# Editing a nanobody against a Rhizobium Lrp/AsnC domain

The most distinctive residue of this site was an arginine on a target strand, offering both a positive charge and a long stem to pack against. The target was an Lrp/AsnC ligand binding domain-containing protein from an unclassified Rhizobium, possibly just one domain of it. All structures and binding effects here were computed by a model, not measured in a lab.

Target sequence: MTTCVFVQLQCKPGKAYDVADRVYEREIASEIYSTSGEFDLLIKLYIPDRQDIGHFINNNILGIDGISRSLTTMTFKAF

Starting nanobody: EVQLLESGGGLVQPGGSLRLSCAASGRISSNFDMGWFRQAPGKGREFVATISDDGVDTYYGDSVKGRFTISRDNSKNTAYLQMNSLRAEDTAVYYCAALDFKAPSGFQYEYEHYWGQGTQVTVSS

In silico complex, binder last:
Amino acid sequence: MTTCVFVQLQCKPGKAYDVADRVYEREIASEIYSTSGEFDLLIKLYIPDRQDIGHFINNNILGIDGISRSLTTMTFKAF
Amino acid sequence: EVQLLESGGGLVQPGGSLRLSCAASGRISSNFDMGWFRQAPGKGREFVATISDDGVDTYYGDSVKGRFTISRDNSKNTAYLQMNSLRAEDTAVYYCAALDFKAPSGFQYEYEHYWGQGTQVTVSS
């Protein structure tokens, strides 16, 4: 079982495409978009059932150079 | 803002040991996971170890499991990496990294991501 979450990443100047490439290479994201506003990337992904959000970020996102902030939005139901 | 400062790097012979320290300073929330990554010349950053904010959960990369131990002292906001049985392949710049958890808002979890400047570890005979 997995839980769908959305992760928005704020990237250091000039790093957004590099970060997107690193996320893509990790094969964790179902969709990756560049966005305007406070965040540079919007990522749709699925977290394994028993894995907590902090450990997911540690294991999959923290190692990517160029990220300054992340915002994870939990979902409960798809319509 | 949080600053991370690594120390303890240096030159050591194969089979030797080193202990790295990473001191966190600045505005720190109560939920502050820490970890170590390393980068050898011409390679990407490799996951080494992480430790949860309360010190209960630790994770290690496969290449270091059994040889390295991560720990932390929350009274000093400092993480440690004890590196034993060092090999030439462990030669790299070691970077401290951290996730500073900001209290949840509604359905959202927010983290600020921080990196240190790195400390060189060289394993050579």

That arginine was target R69. The binder's CDR3 ran alongside it, with positions 107, 109, 111 and 113 making backbone hydrogen bonds to target M74, T72, S70 and S68, respectively. Below, target residues are always labelled as such, and all others belong to the binder. Each candidate was compared with the working design, meaning the best one so far.

## Candidate 1: F to N at position 107, E to L at position 110

In CDR3, F107 lay against target F76, while E110 touched target L71 and formed a salt bridge with target R69. Predicted affinity rose, and both edits were kept. N107 added a hydrogen bond to the backbone of target M74, and L110 rested on target R69 and L71. Either the extra bond or the greasier packing may have outweighed the lost salt bridge.

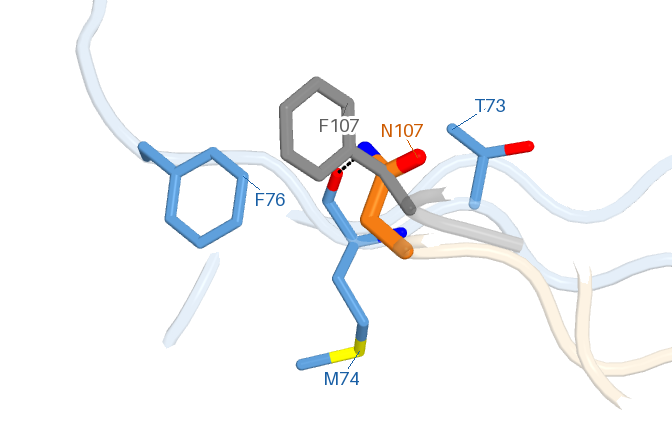
F to N at position 107 beside target T73, M74 and F76, with the old side chain gray, the new one orange and the target blue. Here and below, any dashes link polar atoms that lie close in one sampled model; some don't hold up in repeat predictions, and the text doesn't count them.

## Candidate 2: N to Y at position 107, L to S at position 110

N107 bonded to target M74, and L110 covered target R69 and L71. Computed binding went down sharply. Tyrosine kept the backbone pairing but lacked asparagine's extra bond, and serine only grazed the strand. Both losses probably mattered.

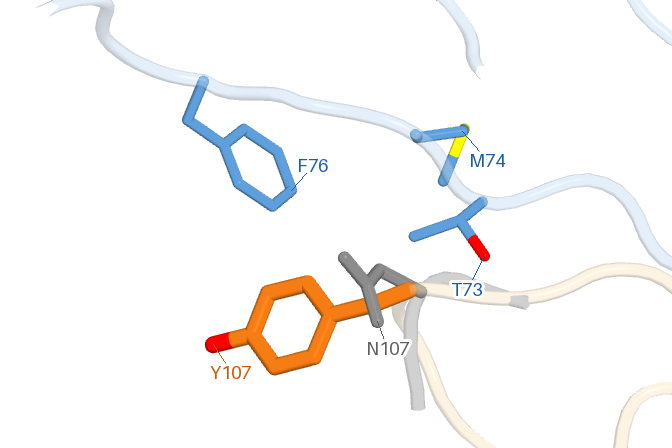
N to Y at position 107, near target T73, M74 and F76.

## Candidate 3: G to P at position 106, E to D at position 112

G106 in CDR3 had no steady partner, and E112 leaned on target R69. Predicted affinity hardly moved, so neither edit was kept. Proline brushed target M74, and D112 formed a salt bridge with target R69, perhaps offset by lost packing on target N58.

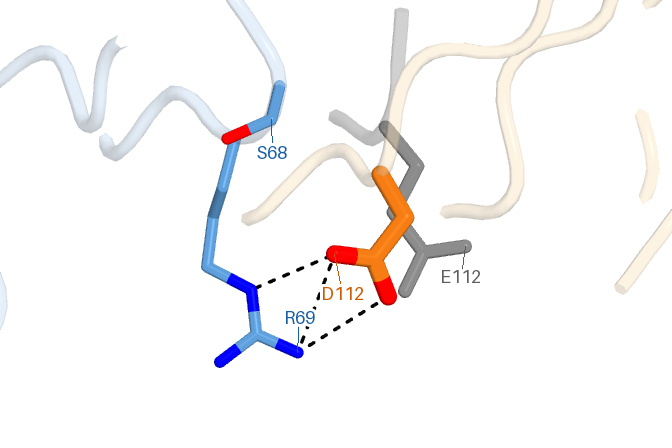
E to D at position 112, with target S68 and R69.

## Candidate 4: L to K at position 110, Y to H at position 111

L110 sat against target R69 and L71, while Y111 touched target I57 and hydrogen-bonded to the backbone of target G54. This candidate was predicted to bind far more weakly. Lysine put a positive charge beside target R69, a likely repulsion, and histidine retained only the backbone bond to target S70.

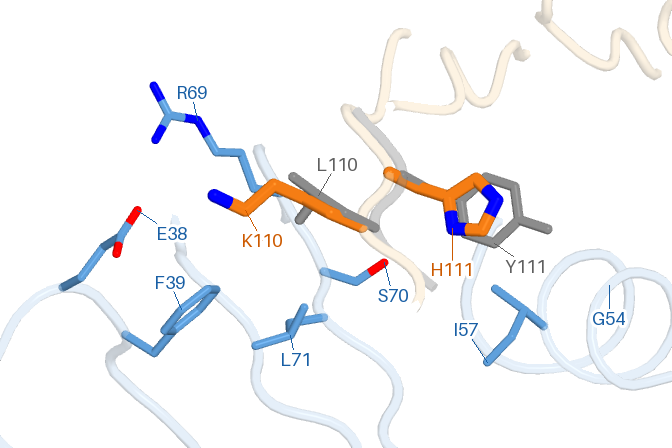
L to K at position 110 and Y to H at position 111, among target G54, I57, R69 and L71.

## Candidate 5: F to I at position 101, Y to I at position 109, Y to V at position 111

F101 in CDR3 made no lasting contact, Y109 touched target I53 and M74, and Y111 reached target G54 and I57. Computed binding stayed about level, and the edits were dropped. I109 and V111 lost some side-chain contacts but kept their backbone bonds. Beta-branched residues suit strands, which may have compensated.

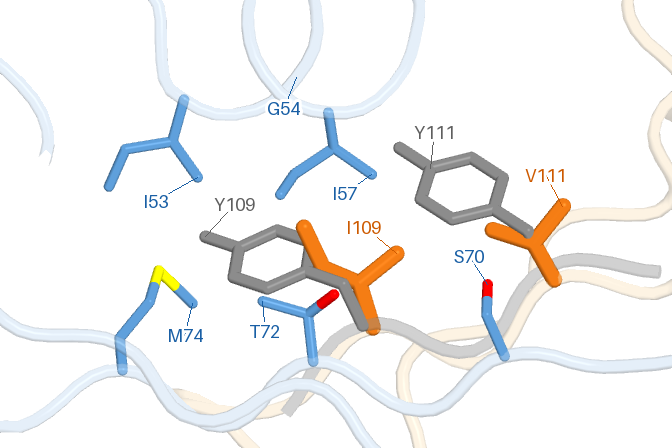
Y to I at position 109 and Y to V at position 111, near target I53, I57 and M74.

## Candidate 6: L to I at position 110, Y to F at position 111

L110 contacted target R69 and L71, and Y111 bonded to target G54. Predicted affinity decreased. Isoleucine kept leucine's partners, while phenylalanine nestled against target I53, G54 and I57 without that hydrogen bond. The missing hydroxyl was an incomplete explanation, since valine had just been tolerated here, so the changed shape at 110 may have contributed.

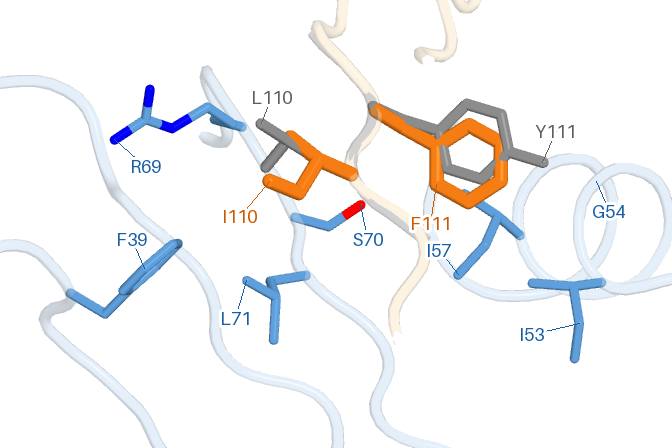
L to I at position 110 and Y to F at position 111, with target I53, G54, I57 and R69.

## Candidate 7: D to Y at position 53, Y to V at position 111, E to D at position 112

D53 in CDR2 had no regular partner, Y111 met target G54 and I57, and E112 touched target R69. Predicted affinity was essentially unchanged, and the working design stood. Y53 found no partner either. The salt bridge from D112 to target R69 may have balanced the contacts that valine gave up.

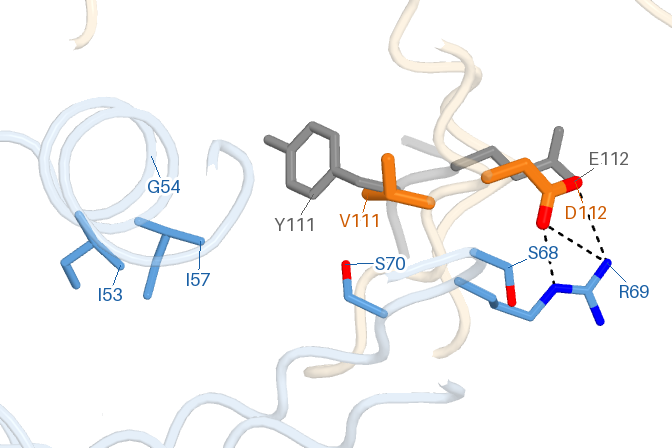
Y to V at position 111 and E to D at position 112, near target G54, I57 and R69.

## Candidate 8: A to Y at position 103, Y to I at position 109

A103 in CDR3 made no steady contact, whereas Y109 lay on target I53 and M74. Computed binding went up, making this the working design.

The edited residues did not explain the gain, as Y103 found no partner and I109 kept only its backbone bond to target T72. Elsewhere, framework F47 met target H55 and N59, E112 bridged to target R69, and A97 and L99 lost contacts. The binder may have settled differently.

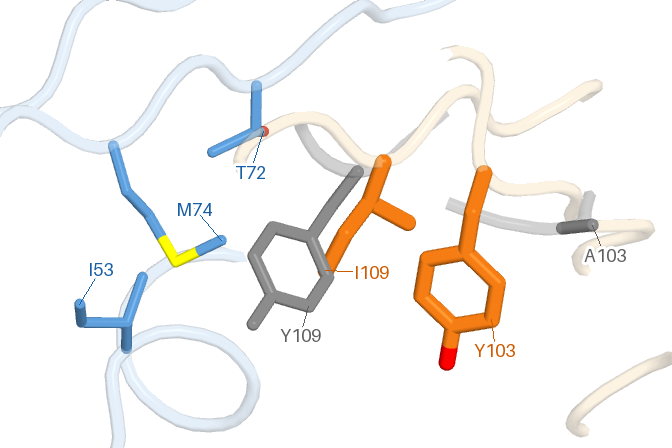
A to Y at position 103 and Y to I at position 109, with target I53, T72 and M74.

## Candidate 9: N to G at position 107, Q to S at position 108

N107 engaged target M74 and F76, while Q108 touched target L71 and hydrogen-bonded to target T73. Predicted affinity fell. Glycine kept only the backbone pairing, and serine scarcely reached the strand, suggesting that side chains helped secure this end of CDR3.

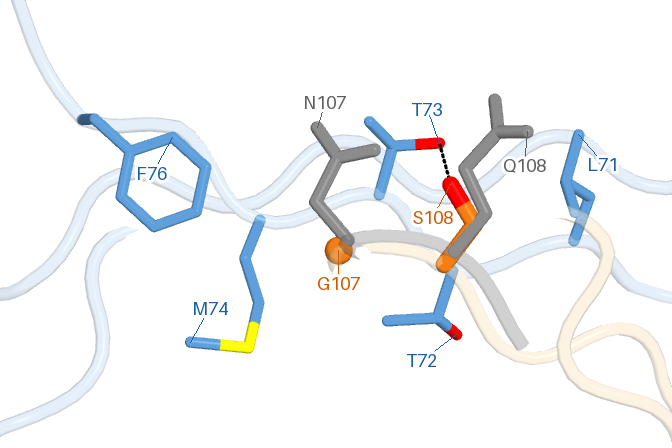
N to G at position 107 and Q to S at position 108, beside target L71, T73, M74 and F76.

## Candidate 10: T to I at position 58, A to V at position 98, E to D at position 112

Neither T58 in CDR2 nor A98 in CDR3 consistently touched the target, and E112 already bridged to target R69. The candidate was predicted to bind more tightly, and all three edits were carried forward. D112 kept the salt bridge, while I58 and V98 gained no partners. The contacts left the gain unexplained, and no single edit could be credited.

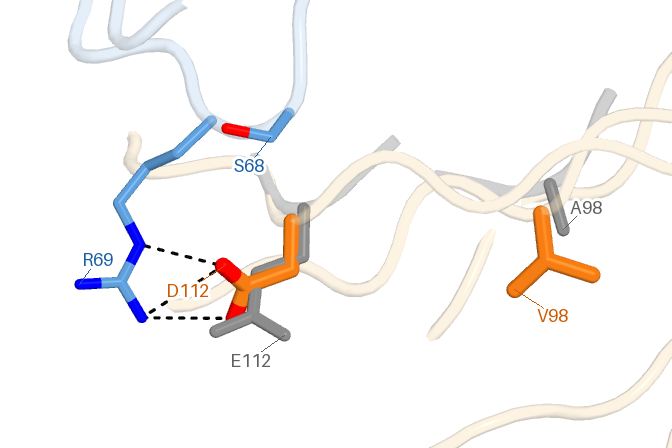
A to V at position 98 and E to D at position 112, with target S68 and R69.

## Candidate 11: D to Y at position 53, Y to V at position 111

D53 still lacked a partner, but Y111 now rested on target L62. Predicted affinity was lower. Valine kept the backbone bond and lost that packing. Both edits had been tolerated in candidate 7, so their cost apparently depended on the surrounding sequence.

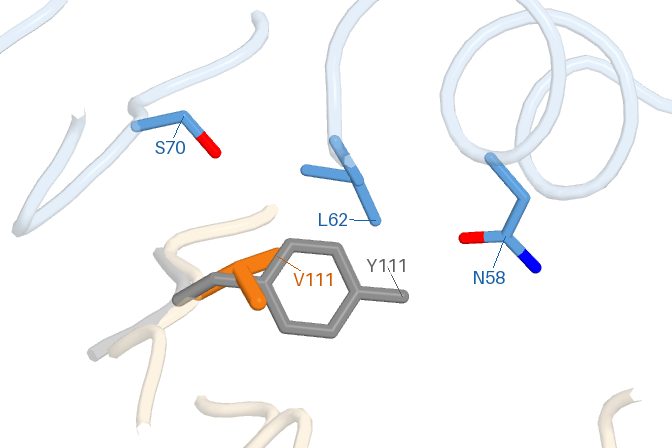
Y to V at position 111, near target N58, L62 and S70.

## Candidate 12: Y to V at position 111, H to I at position 113

Both old residues touched target L62, and H113 also lay along target I67, S68 and R69 and hydrogen-bonded to target S70. Computed binding went down. Both replacements still reached target L62, but isoleucine lost target R69 and had no polar group for target S70, a plausible cost.

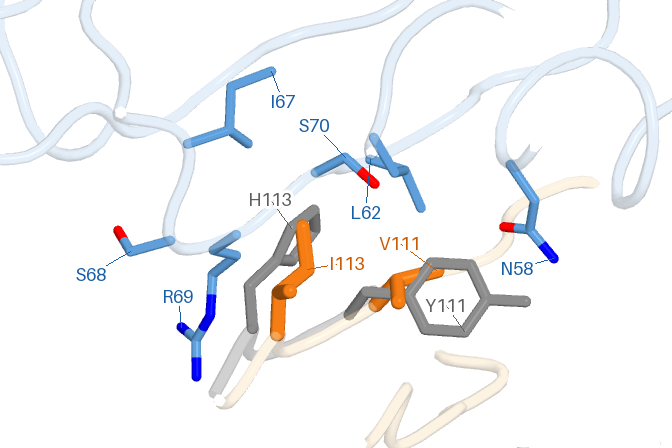
Y to V at position 111 and H to I at position 113, with target L62, I67 and S70.

## Candidate 13: N to H at position 107, I to R at position 109, D to F at position 112

N107 bonded to target M74, I109 paired with target T72, and D112 bridged to target R69. Predicted affinity fell steeply. The model could not place this binder reliably, so no new contacts could be read. Removing the acid beside target R69 was one possible cause.

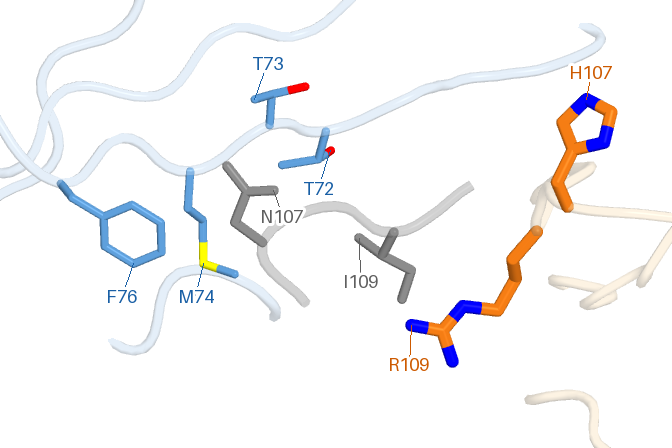
N to H at position 107 and I to R at position 109, overlaid on the working design's pose near target T72, M74 and F76.

## Candidate 14: F to T at position 32, Y to V at position 111, H to I at position 113

F32 in CDR1 had no stable contact, Y111 touched target L62, and H113 bonded to target S70. Predicted affinity decreased. T32 found no partner, and I113 again lacked histidine's side-chain bond. The resemblance to candidate 12 pointed to the shared edits.

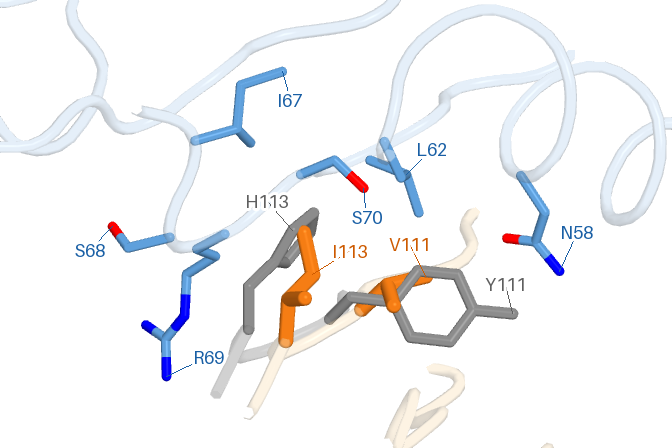
Y to V at position 111 and H to I at position 113, beside target L62, S68 and S70.

## Candidate 15: K to R at position 102, Y to V at position 111

K102 in CDR3 had no steady partner, while Y111 leaned on target L62. This pair was predicted to bind more weakly. R102 came close to target R69, valine lost target L62, and Y59 lost a hydrogen bond to target D52. Repulsion and lost contacts may both have contributed.

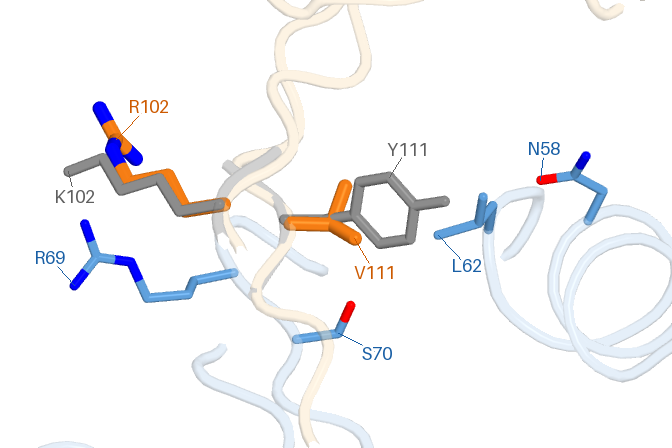
K to R at position 102 and Y to V at position 111, near target L62 and R69.

## Candidate 16: P to A at position 104, Q to S at position 108

P104 in CDR3 skimmed target L71, and Q108 spanned target L71 and T73. Computed binding went down. Serine still bonded to target T73, but neither new residue held target L71. Losing proline may also have loosened the loop.

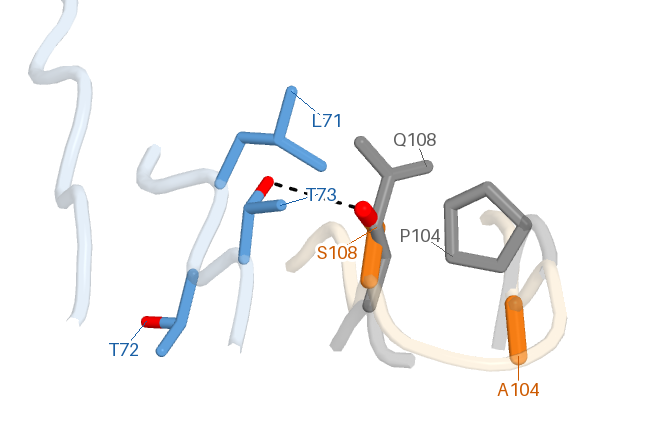
P to A at position 104 and Q to S at position 108, with target L71, T72 and T73.

## Candidate 17: D to A at position 33, Y to V at position 111, H to I at position 113

D33 in CDR1 no longer made its original bond to target N58, while Y111 touched target L62 and H113 bonded to target S70. Predicted affinity was lower. A33 added no contact, and the side-chain bond to target S70 vanished again, as did the one from Y59 to target D52. The edits at 111 and 113 remained the likelier cause.

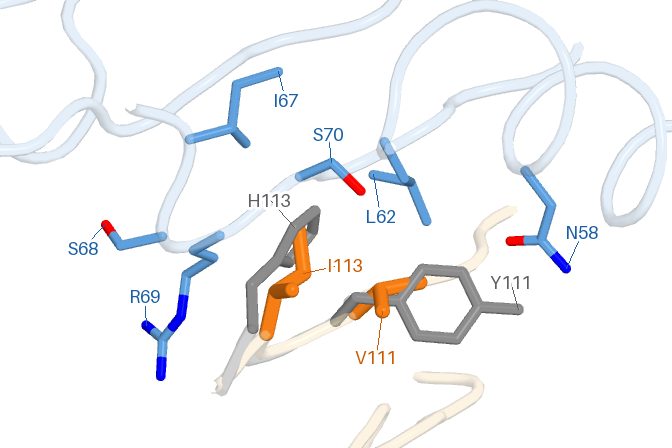
Y to V at position 111 and H to I at position 113, among target L62, I67, R69 and S70.

## Candidate 18: T to S at position 50, I to Y at position 109, Y to E at position 111

T50 in CDR2 grazed target N58, I109 paired with target T72, and Y111 covered target L62. Predicted affinity fell a long way. Serine behaved much like threonine, and Y109 added packing on target T72, but E111 kept only its backbone bond. Since earlier working designs had carried Y109, the main suspect was a charge placed near hydrophobic target L62.

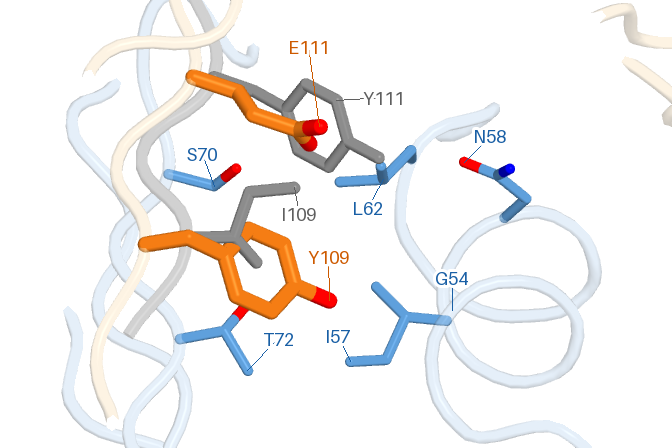
I to Y at position 109 and Y to E at position 111, near target I57, L62 and T72.

## The final design

Candidate 10 was the best overall: EVQLLESGGGLVQPGGSLRLSCAASGRISSNFDMGWFRQAPGKGREFVATISDDGVDIYYGDSVKGRFTISRDNSKNTAYLQMNSLRAEDTAVYYCAVLDFKYPSGNQILYDHYWGQGTQVTVSS

It carried I58, V98, Y103, N107, I109, L110 and D112. Its predicted affinity was much higher than the starting nanobody's, although confidence in the modelled interface was only moderate.

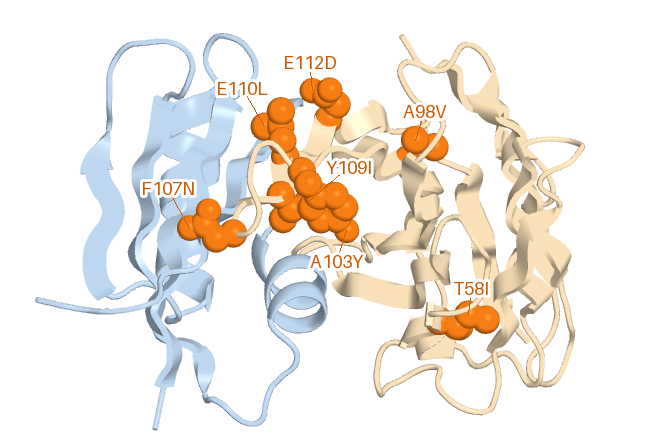
The final complex, with the target pale blue, the binder pale orange and side chains that differ from the start as orange spheres.

## What this target wanted

The predictions favored a CDR3 paired backbone to backbone with the target strand from S68 to M74. Around it, F37, F47, Y59 and W115 supplied packing, and R45 formed a salt bridge with target D65.

Along that strand, they favored hydrogen-bonding side chains at both ends: asparagine at 107, glutamine at 108 and histidine at 113. In between, they preferred leucine at 110 against target F39, R69 and L71, tyrosine at 111 against target L62, and an acid at 112 for target R69. Position 109 accepted isoleucine or tyrosine. Because edits came in groups, these preferences remained inferences.

The changes to avoid, by the same predictions, were a positive charge close to target R69, an acid at 111, very small residues at 107, 108 or 110, and loss of the polar side chain at 113.